The target is an allene oxide cyclase barrel-like domain-containing protein from Actinomycetes.

Target sequence: MLELRMIEKTTKIHMNMEVDPRHVPVGWVALYFDDLYDESGTELIGKAYGVNHAIGERKSDGHMIQYVTEQFHLEDGSLCAEGPMDRQAVIAQEWVQIPVKGTAGIYLGMSGLWSWRLIDLTDPLIPLVSNIKLGP

Starting minibinder sequence: MSSSFLSREELERQLMKQLVSLFFKIAPKKIDDGDDDFDLTEEEMKELDALFDAFSKALDELRKQ

This is the structural model for those sequences.
């Protein structure tokens, strides 16, 4: 079992529409670049980029469901995470879990979960606690 | 089957796959340039905006149904 404990911060984000982050409409798309830092948030250890989009409201509770695809590039390899997520959990700063797999380097052939949460919704750098647990 | 039989959700997924594919071609180039801030060129922005427009138009047509 391998574990990565990181802080992500957004360096660039490009959206198809301007939105209130607490109330995004269906069809909202964001393209973004993130810097990956060590757990302390001070040492740059990699880069990430991804696409996030709002699919629609879940019928059971009205929560907006988003789909994320994010590629992680670290010194020793790369990983890709992809899956749906509950935006209400995101803005409530709750933990979100997305399947992830290694795509190159020491991570190749491994899979697991990308677990993350927002640190501060009002921070323009959109800081995340970002953890990846991988196994064979 | 052709795209004329795709559900709204399937059409949206196909358009999103195209957008992801394009962005994932662009993004590594910015990392390779070694720039601390990833600025998209005007040409890259224009290409992405064209896909955004196509995506938005497709969603608008589907919402009318």
């Amino acid at each position: 079992m391998l574990e990565l404990r990181m802080i992500e911060k957004t360096t660039k984000i490009h959206m198809n529409m301007e939105v209130d982050p607490r109330h995004v409409p269906v069809g909202w798309v964001a393209l973004y670049f993130d810097d990956l830092y060590d757990e302390s948030g001070t040492e740059l250890i990699g880069k990430a980029y991804g696409v996030n989009h709002a699919i629609g409201e879940r019928k059971s509770d009205g929560h907006m469901i988003q789909y994320v695809t994010e590629q992680f590039h670290l010194e020793d390899g790369s990983l890709c995470a992809e899956g749906p997520m509950d935006r209400q959990a995101v803005i409530a700063q709750e933990w979100v879990q997305i399947p992830v797999k290694g795509t190159a380097g020491i991570y190749l052939g491994m899979s697991g979960l990308w677990s993350w949460r927002l640190i501060d919704l009002t921070d323009p750098l959109i800081p995340l606690v970002s953890n990846i647990k991988l196994g064979p | 089957m052709s795209s004329s039989f795709l559900s709204r959700e399937e059409l949206e997924r196909q358009l999103m796959k195209q957008l992801v594919s394009l962005f994932f071609k662009i993004a590594p180039k910015k990392i390779d340039d070694g720039d601390d801030d990833f600025d998209l060129t005007e040409e890259e922005m224009k290409e992405l905006d064209a896909l955004f427009d196509a995506f938005s138009k497709a969603l608008d047509e589907l919402r009318k149904q």

All structures and outcomes described here are computed, not measured, and come from scoring the interface of predicted complexes.

## Candidate 1

The binder receives tyrosine in place of Phe23, glutamine in place of Phe55 and glutamine in place of Arg63. Phe23, in helix 1, lies against target Leu31, Tyr32, Phe33, Tyr49, Gly50 and Val51. In helix 2, Phe55 touches target Gly27 and Val29, and Arg63 hydrogen-bonds to the backbone of target Val26.

The candidate is inferior by the score to the starting design, which remains the current lead. It cannot be placed reliably on the target, and no single mutation can be blamed.

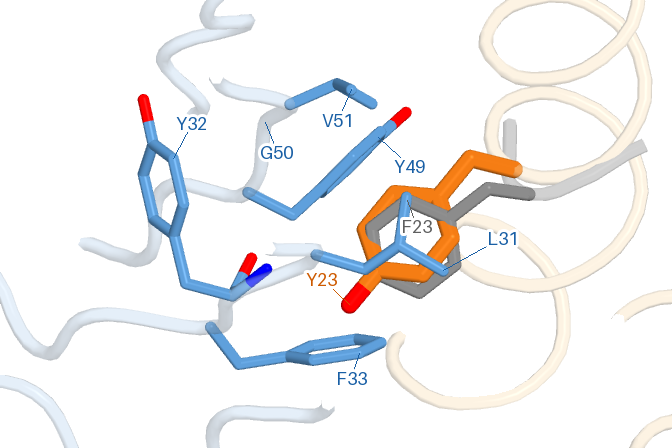
Tyrosine (orange) in place of Phe23 (gray), with target Leu31, Tyr32, Phe33, Tyr49, Gly50 and Val51 in blue. Only one of the repeated predictions is pictured each time, with dashes for its possible hydrogen bonds; the text follows the consensus of the predictions, so the two can differ.

## Candidate 2

This candidate has isoleucine in place of Ala27, a helix 1 residue that rests against target Phe33 and Tyr49. The mutation is predicted to weaken binding and is dropped. The modelled position is uncertain, but a branched side chain may crowd these rings as the binder currently sits.

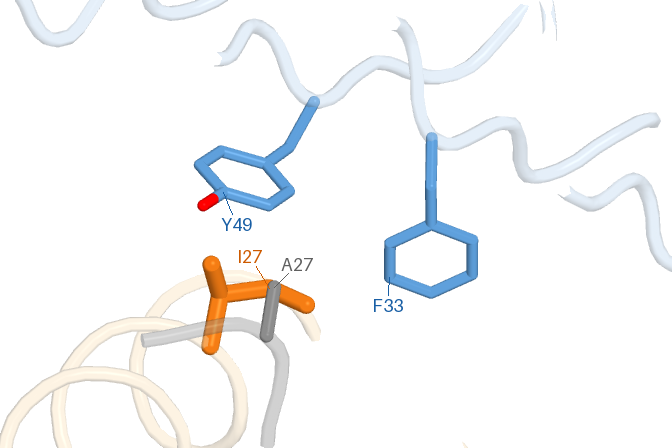
Isoleucine in place of Ala27, beside target Phe33 and Tyr49.

## Candidate 3

Helix 2 takes alanine in place of Asp60, which has no persistent target contact. Expected affinity is about the same, and the current lead stands. The variant has no dependable placement, so its contacts offer no explanation.

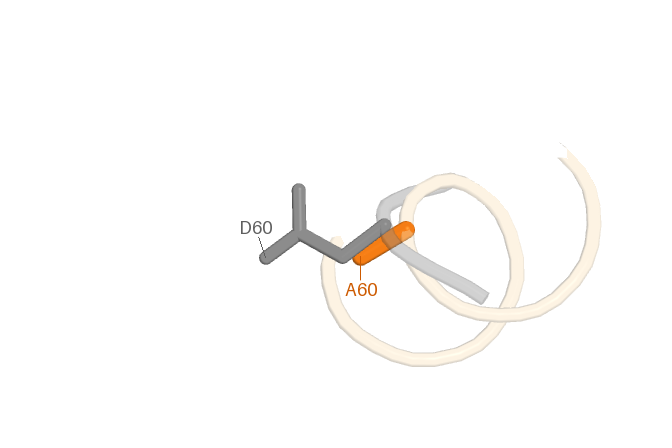
Alanine in place of Asp60, with no target residue near enough to draw.

## Candidate 4

The mutation is glutamine in place of Met16, which touches target Val29 and His53 from helix 1. The score is essentially unchanged, and methionine stays.

Gln16 keeps His53 and trades Val29 for target Tyr67. Binder Leu19, Val20 and Ile31 pick up target Val29, Thr69 and His73, respectively, while binder Leu59 leaves target Gly27. The gains and losses may cancel.

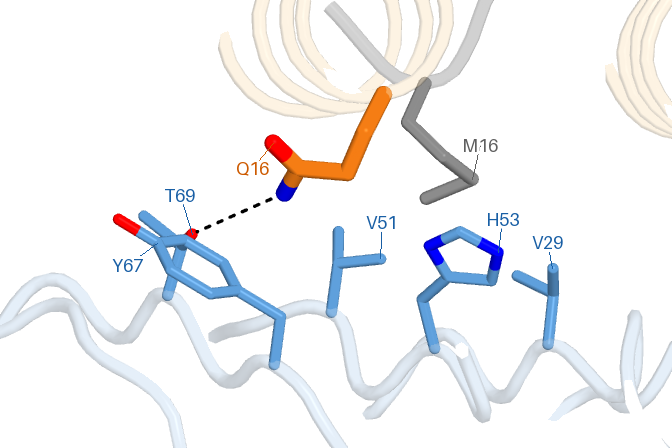
Glutamine in place of Met16, among target Val29, Val51, His53, Tyr67 and Thr69.

## Candidate 5

Here the binder has leucine in place of Ala27, the neighbor of target Phe33 and Tyr49. This is expected to reduce affinity, so alanine is retained. No trustworthy arrangement emerges; as with isoleucine, the extra bulk may not fit this version of the interface.

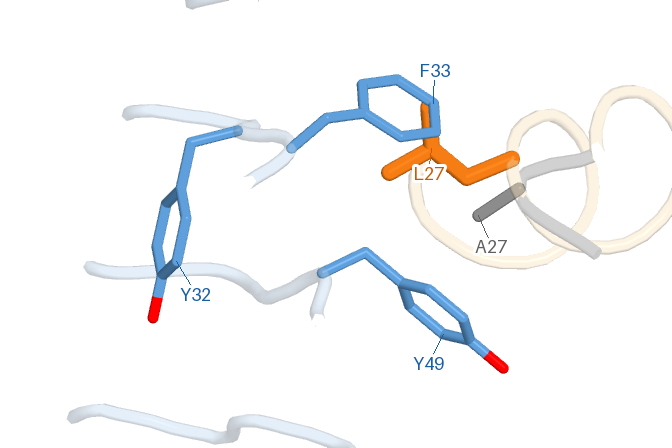
Leucine in place of Ala27, overlaid on the earlier design's pose near target Tyr32, Phe33 and Tyr49.

## Candidate 6

The loop between the binder's helices receives threonine in place of Asp37, which makes no lasting target contact. Superior by the score, this candidate becomes the current lead.

Thr37 only grazes target Lys12, too little to explain the gain. Removing a charge from an aspartate-rich loop may ease repulsion within it.

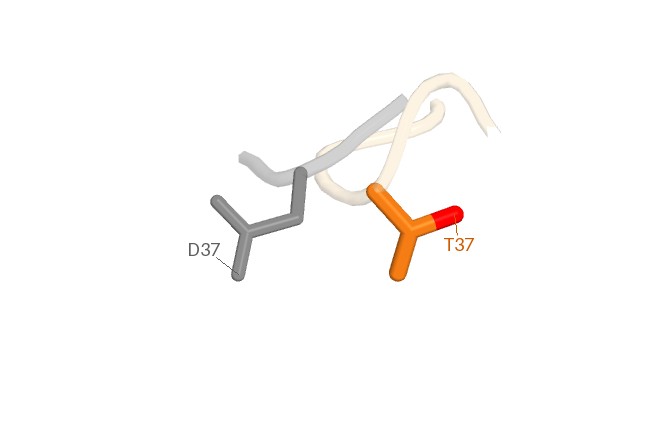
Threonine in place of Asp37, with no target residue close enough to show.

## Candidate 7

This candidate combines alanine in place of Lys30, valine in place of Phe38 and isoleucine in place of Phe55. Lys30, in helix 1, touches target Phe33; Phe38, in the loop, touches target Lys12, Phe33 and Lys47; and Phe55 touches target Gly27.

The combination is predicted to weaken binding greatly and is discarded. The binder has no well-defined placement. Shrinking several contacting side chains at once may be the cause, but their effects cannot be separated.

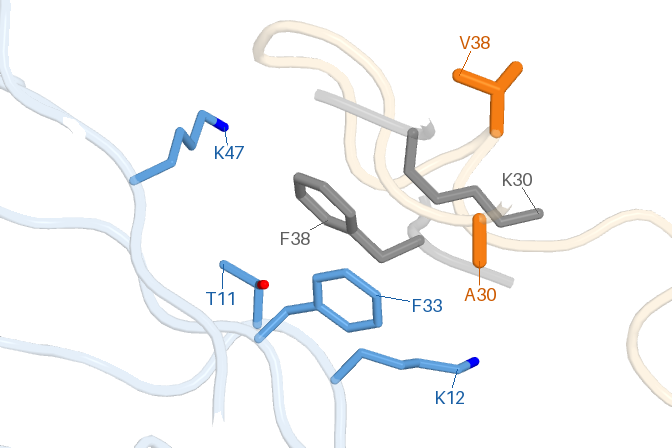
Valine in place of Phe38 and alanine in place of Lys30, overlaid on the earlier pose with target Thr11, Lys12, Phe33 and Lys47.

## Candidate 8

Helix 1 now has valine in place of Ala27, which still contacts target Phe33 and Tyr49. The result is far inferior by the score and is not kept.

The modelled complex is again unreliable. Valine is smaller than leucine or isoleucine, so bulk alone seems an incomplete explanation; its low helix propensity may also matter in this background.

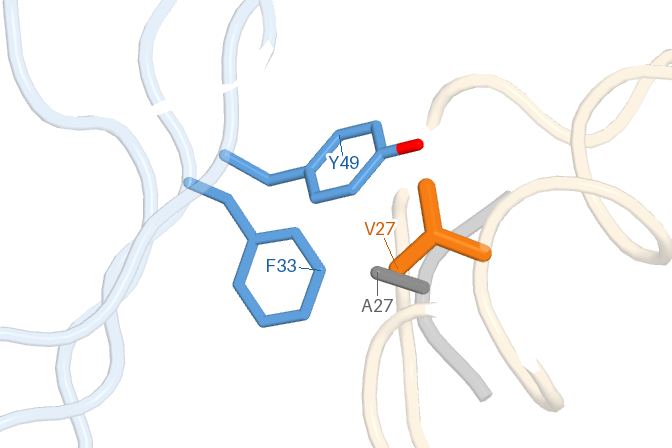
Valine in place of Ala27, next to target Phe33 and Tyr49.

## Candidate 9

The binder carries tyrosine in place of Ile31, a helix 1 residue lying against target Lys47 and Tyr49. A large reduction in affinity is expected, and isoleucine stays. The new contacts are uncertain, but a long, rigid ring may not fit a site that suits a compact aliphatic group.

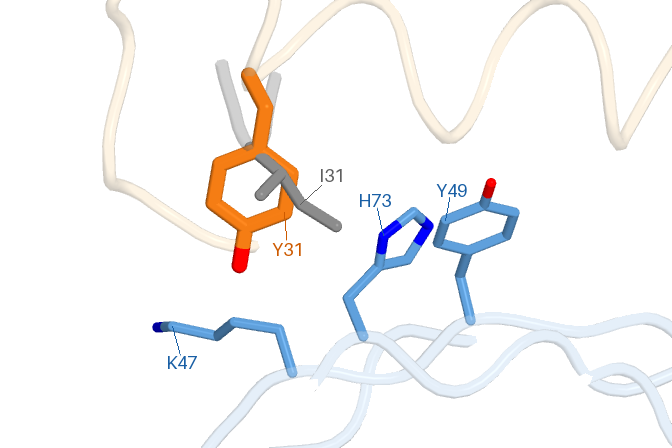
Tyrosine in place of Ile31, overlaid on the earlier pose with target Lys47, Tyr49 and His73.

## Candidate 10

The loop takes aspartate in place of Leu40, which touches target His14. The mutation is predicted to weaken binding sharply and is rejected.

No dependable binding mode is found. Aspartate removes nonpolar surface and adds charge to an already acidic loop, either of which could be costly.

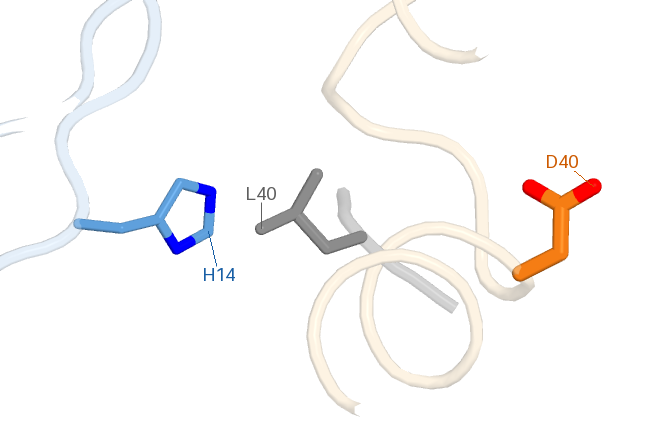
Aspartate in place of Leu40, overlaid on the earlier pose beside target His14.

## Candidate 11

This candidate has glutamate in place of Pro28, which meets target Tyr49 from helix 1. It is expected to enhance affinity and takes over as the current lead.

Glu28 still lies against Tyr49 and also hydrogen-bonds to it. Binder Phe52 gains target His14, while binder Phe23 loses target Tyr49 and Val51 and binder Lys30 loses target Phe33. The new bond probably helps, as may removing a proline, which lacks the backbone NH used in helical hydrogen bonding.

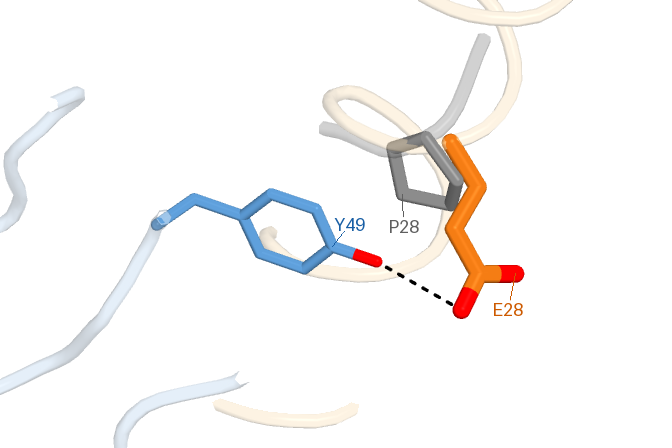
Glutamate in place of Pro28, with target Tyr49.

## Candidate 12

The mutation is tyrosine in place of Asp36, a loop residue that only brushes target Lys47. Predicted binding is about the same, so the current lead is kept. Tyr36 makes fuller contact with Lys47, but this may merely offset losing a negative charge near the lysine.

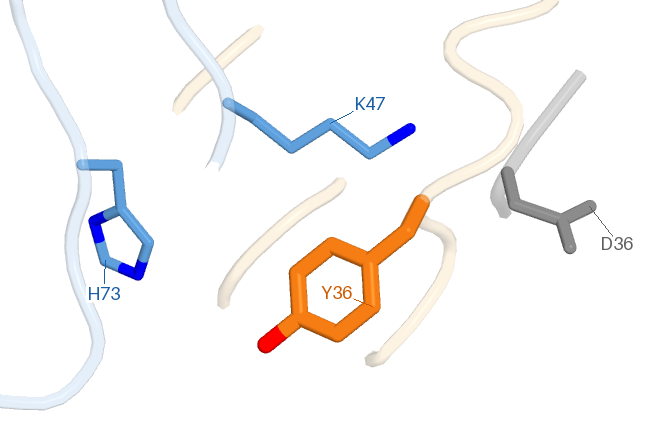
Tyrosine in place of Asp36, near target Lys47 and His73.

## Candidate 13

The loop receives glycine in place of Phe38, whose ring rests against target Phe33 and Lys47. The candidate is superior by the score and becomes the current lead.

The backbone of Gly38 hydrogen-bonds to target His14. Binder Leu40 now contacts that histidine too, while binder Met45 and Phe52 lose it. Glycine's flexibility may let the loop settle closer, outweighing the lost ring.

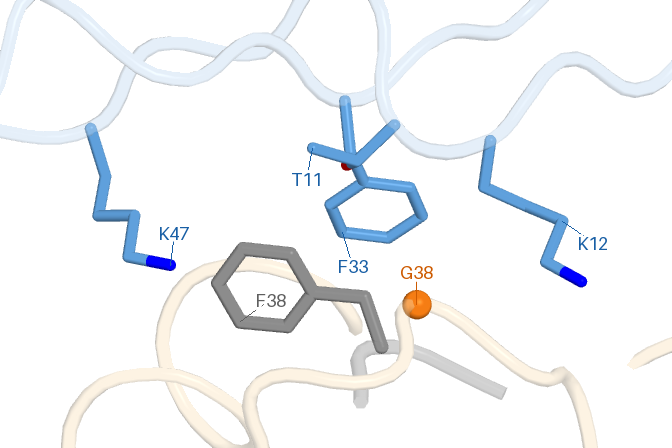
Glycine in place of Phe38, with target Thr11, Lys12, Phe33 and Lys47.

## Candidate 14

The sole mutation is tyrosine in place of Phe23, which now touches target Leu31, Tyr32, Phe33 and Gly50. It is predicted to strengthen binding and is carried forward.

Tyr23 hydrogen-bonds to the backbone of target Tyr32 and trades Phe33 for Val51. Binder Ile31 gains target Phe33, and the backbones of binder Asp36 and Thr37 hydrogen-bond to target Lys47 and Thr11, respectively; binder Leu59 loses target Val26. The hydroxyl plausibly adds a polar anchor while the ring keeps its packing role. Candidate 1 may therefore have suffered from its other mutations or its different background.

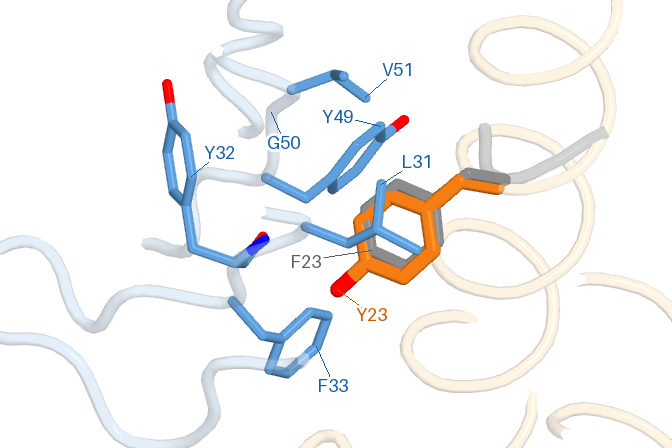
Tyrosine in place of Phe23, among target Leu31, Tyr32, Phe33, Tyr49, Gly50 and Val51.

## Candidate 15

This candidate has phenylalanine in place of Thr37, whose backbone hydrogen-bonds to target Thr11. Affinity is expected to fall, and threonine is retained.

The backbone bond survives, but the ring finds no partner. Binder Met45 loses target His14 and binder Phe52 loses target Met15, suggesting that the bulky group shifts helix 2.

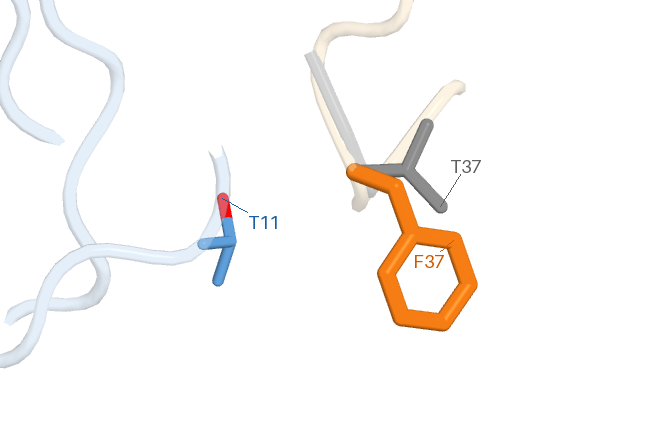
Phenylalanine in place of Thr37, beside target Thr11.

## Candidate 16

Isoleucine in place of Ala27 is tested on the current lead, where alanine still touches target Phe33 and Tyr49. This time the score is about level, and alanine stays.

Ile27 contacts both rings and binder Asp36 gains packing with target Lys47, but binder Tyr23 loses target Val51 and binder Ile31 loses target Phe33 and Lys47. The revised interface apparently accommodates isoleucine, though at its neighbors' expense.

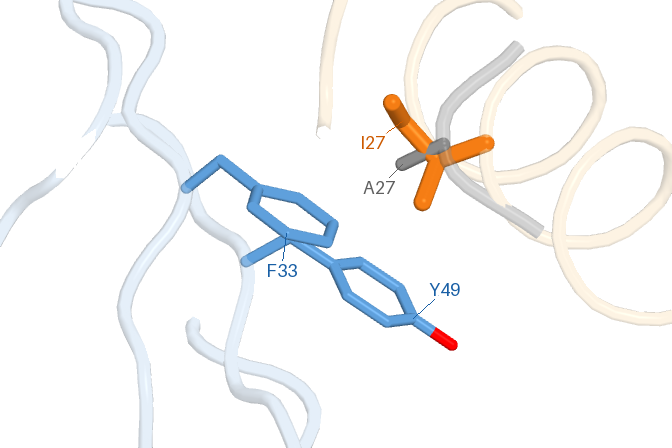
Isoleucine in place of Ala27, against target Phe33 and Tyr49.

## Candidate 17

The binder receives tyrosine in place of Glu12 in helix 1, with lysine in place of Met45 and asparagine in place of Ser56 in helix 2. Met45 touches target His14, whereas Glu12 and Ser56 have no stable target contacts. Together the mutations are predicted to strengthen binding, and all are kept.

Tyr12 lies against target His53 and hydrogen-bonds to it, Asn56 hydrogen-bonds to the backbone and side chain of target Asn16, and Lys45 makes no lasting contact. Binder Phe24 gains target Val51, and binder Glu28 bonds to target His73. Binder Tyr23 gains target His14 but loses Gly50 and its bond to Tyr32, while binder Leu19 leaves target Leu31. The new polar contacts are a likely source of the gain, though no mutation is tested alone.

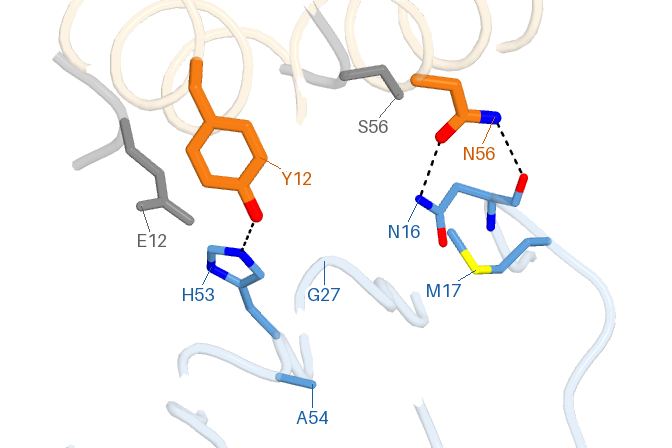
Tyrosine in place of Glu12 and asparagine in place of Ser56, with target Asn16, Met17, Gly27, His53 and Ala54.

## Final design

Candidate 17 is the best design overall, far superior to the start by the score and with a confidently predicted interface. It carries Tyr12, Tyr23, Glu28, Thr37, Gly38, Lys45 and Asn56.

Final sequence: MSSSFLSREELYRQLMKQLVSLYFKIAEKKIDDGDDTGDLTEEEKKELDALFDAFNKALDELRKQ

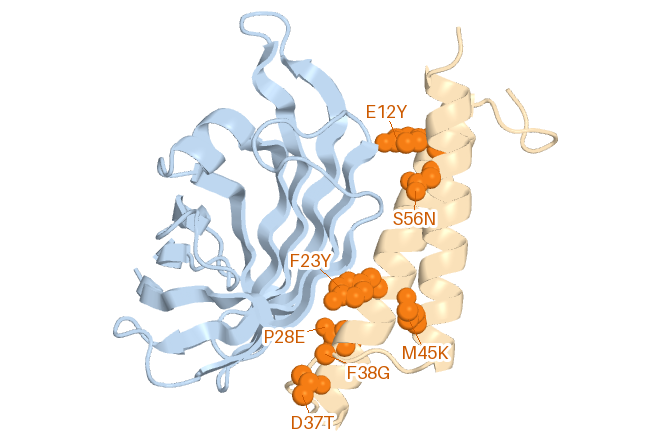
The final complex, with the target pale blue, the binder pale orange and side chains that differ from the start as orange spheres.

The predictions favor aromatic and aliphatic side chains across the target's strands. In binder helix 1, Tyr23 covers target His14, Leu31 and Tyr32, Phe24 spans target Tyr49, Gly50, Val51, Thr69 and Gln71, and Ala27 and Ile31 fit against target Phe33 and Tyr49. Binder Leu40, Leu48 and Phe52 gather around target His14, and binder Met16 and Phe55 cover target Val29.

Around this core, the predictions favor hydrogen-bonding partners: binder Glu28 for target Tyr49 and His73 and, on evidence from a combined change, binder Tyr12 for target His53 and Asn56 for target Asn16. Binder Asp39 keeps its salt bridge to target Lys12, and the loop does best with threonine at 37 and glycine at 38.

The predictions disfavor tyrosine at binder position 31, phenylalanine at 37 and aspartate at 40. Position 27 is best left small, since larger side chains at most match alanine and usually score worse.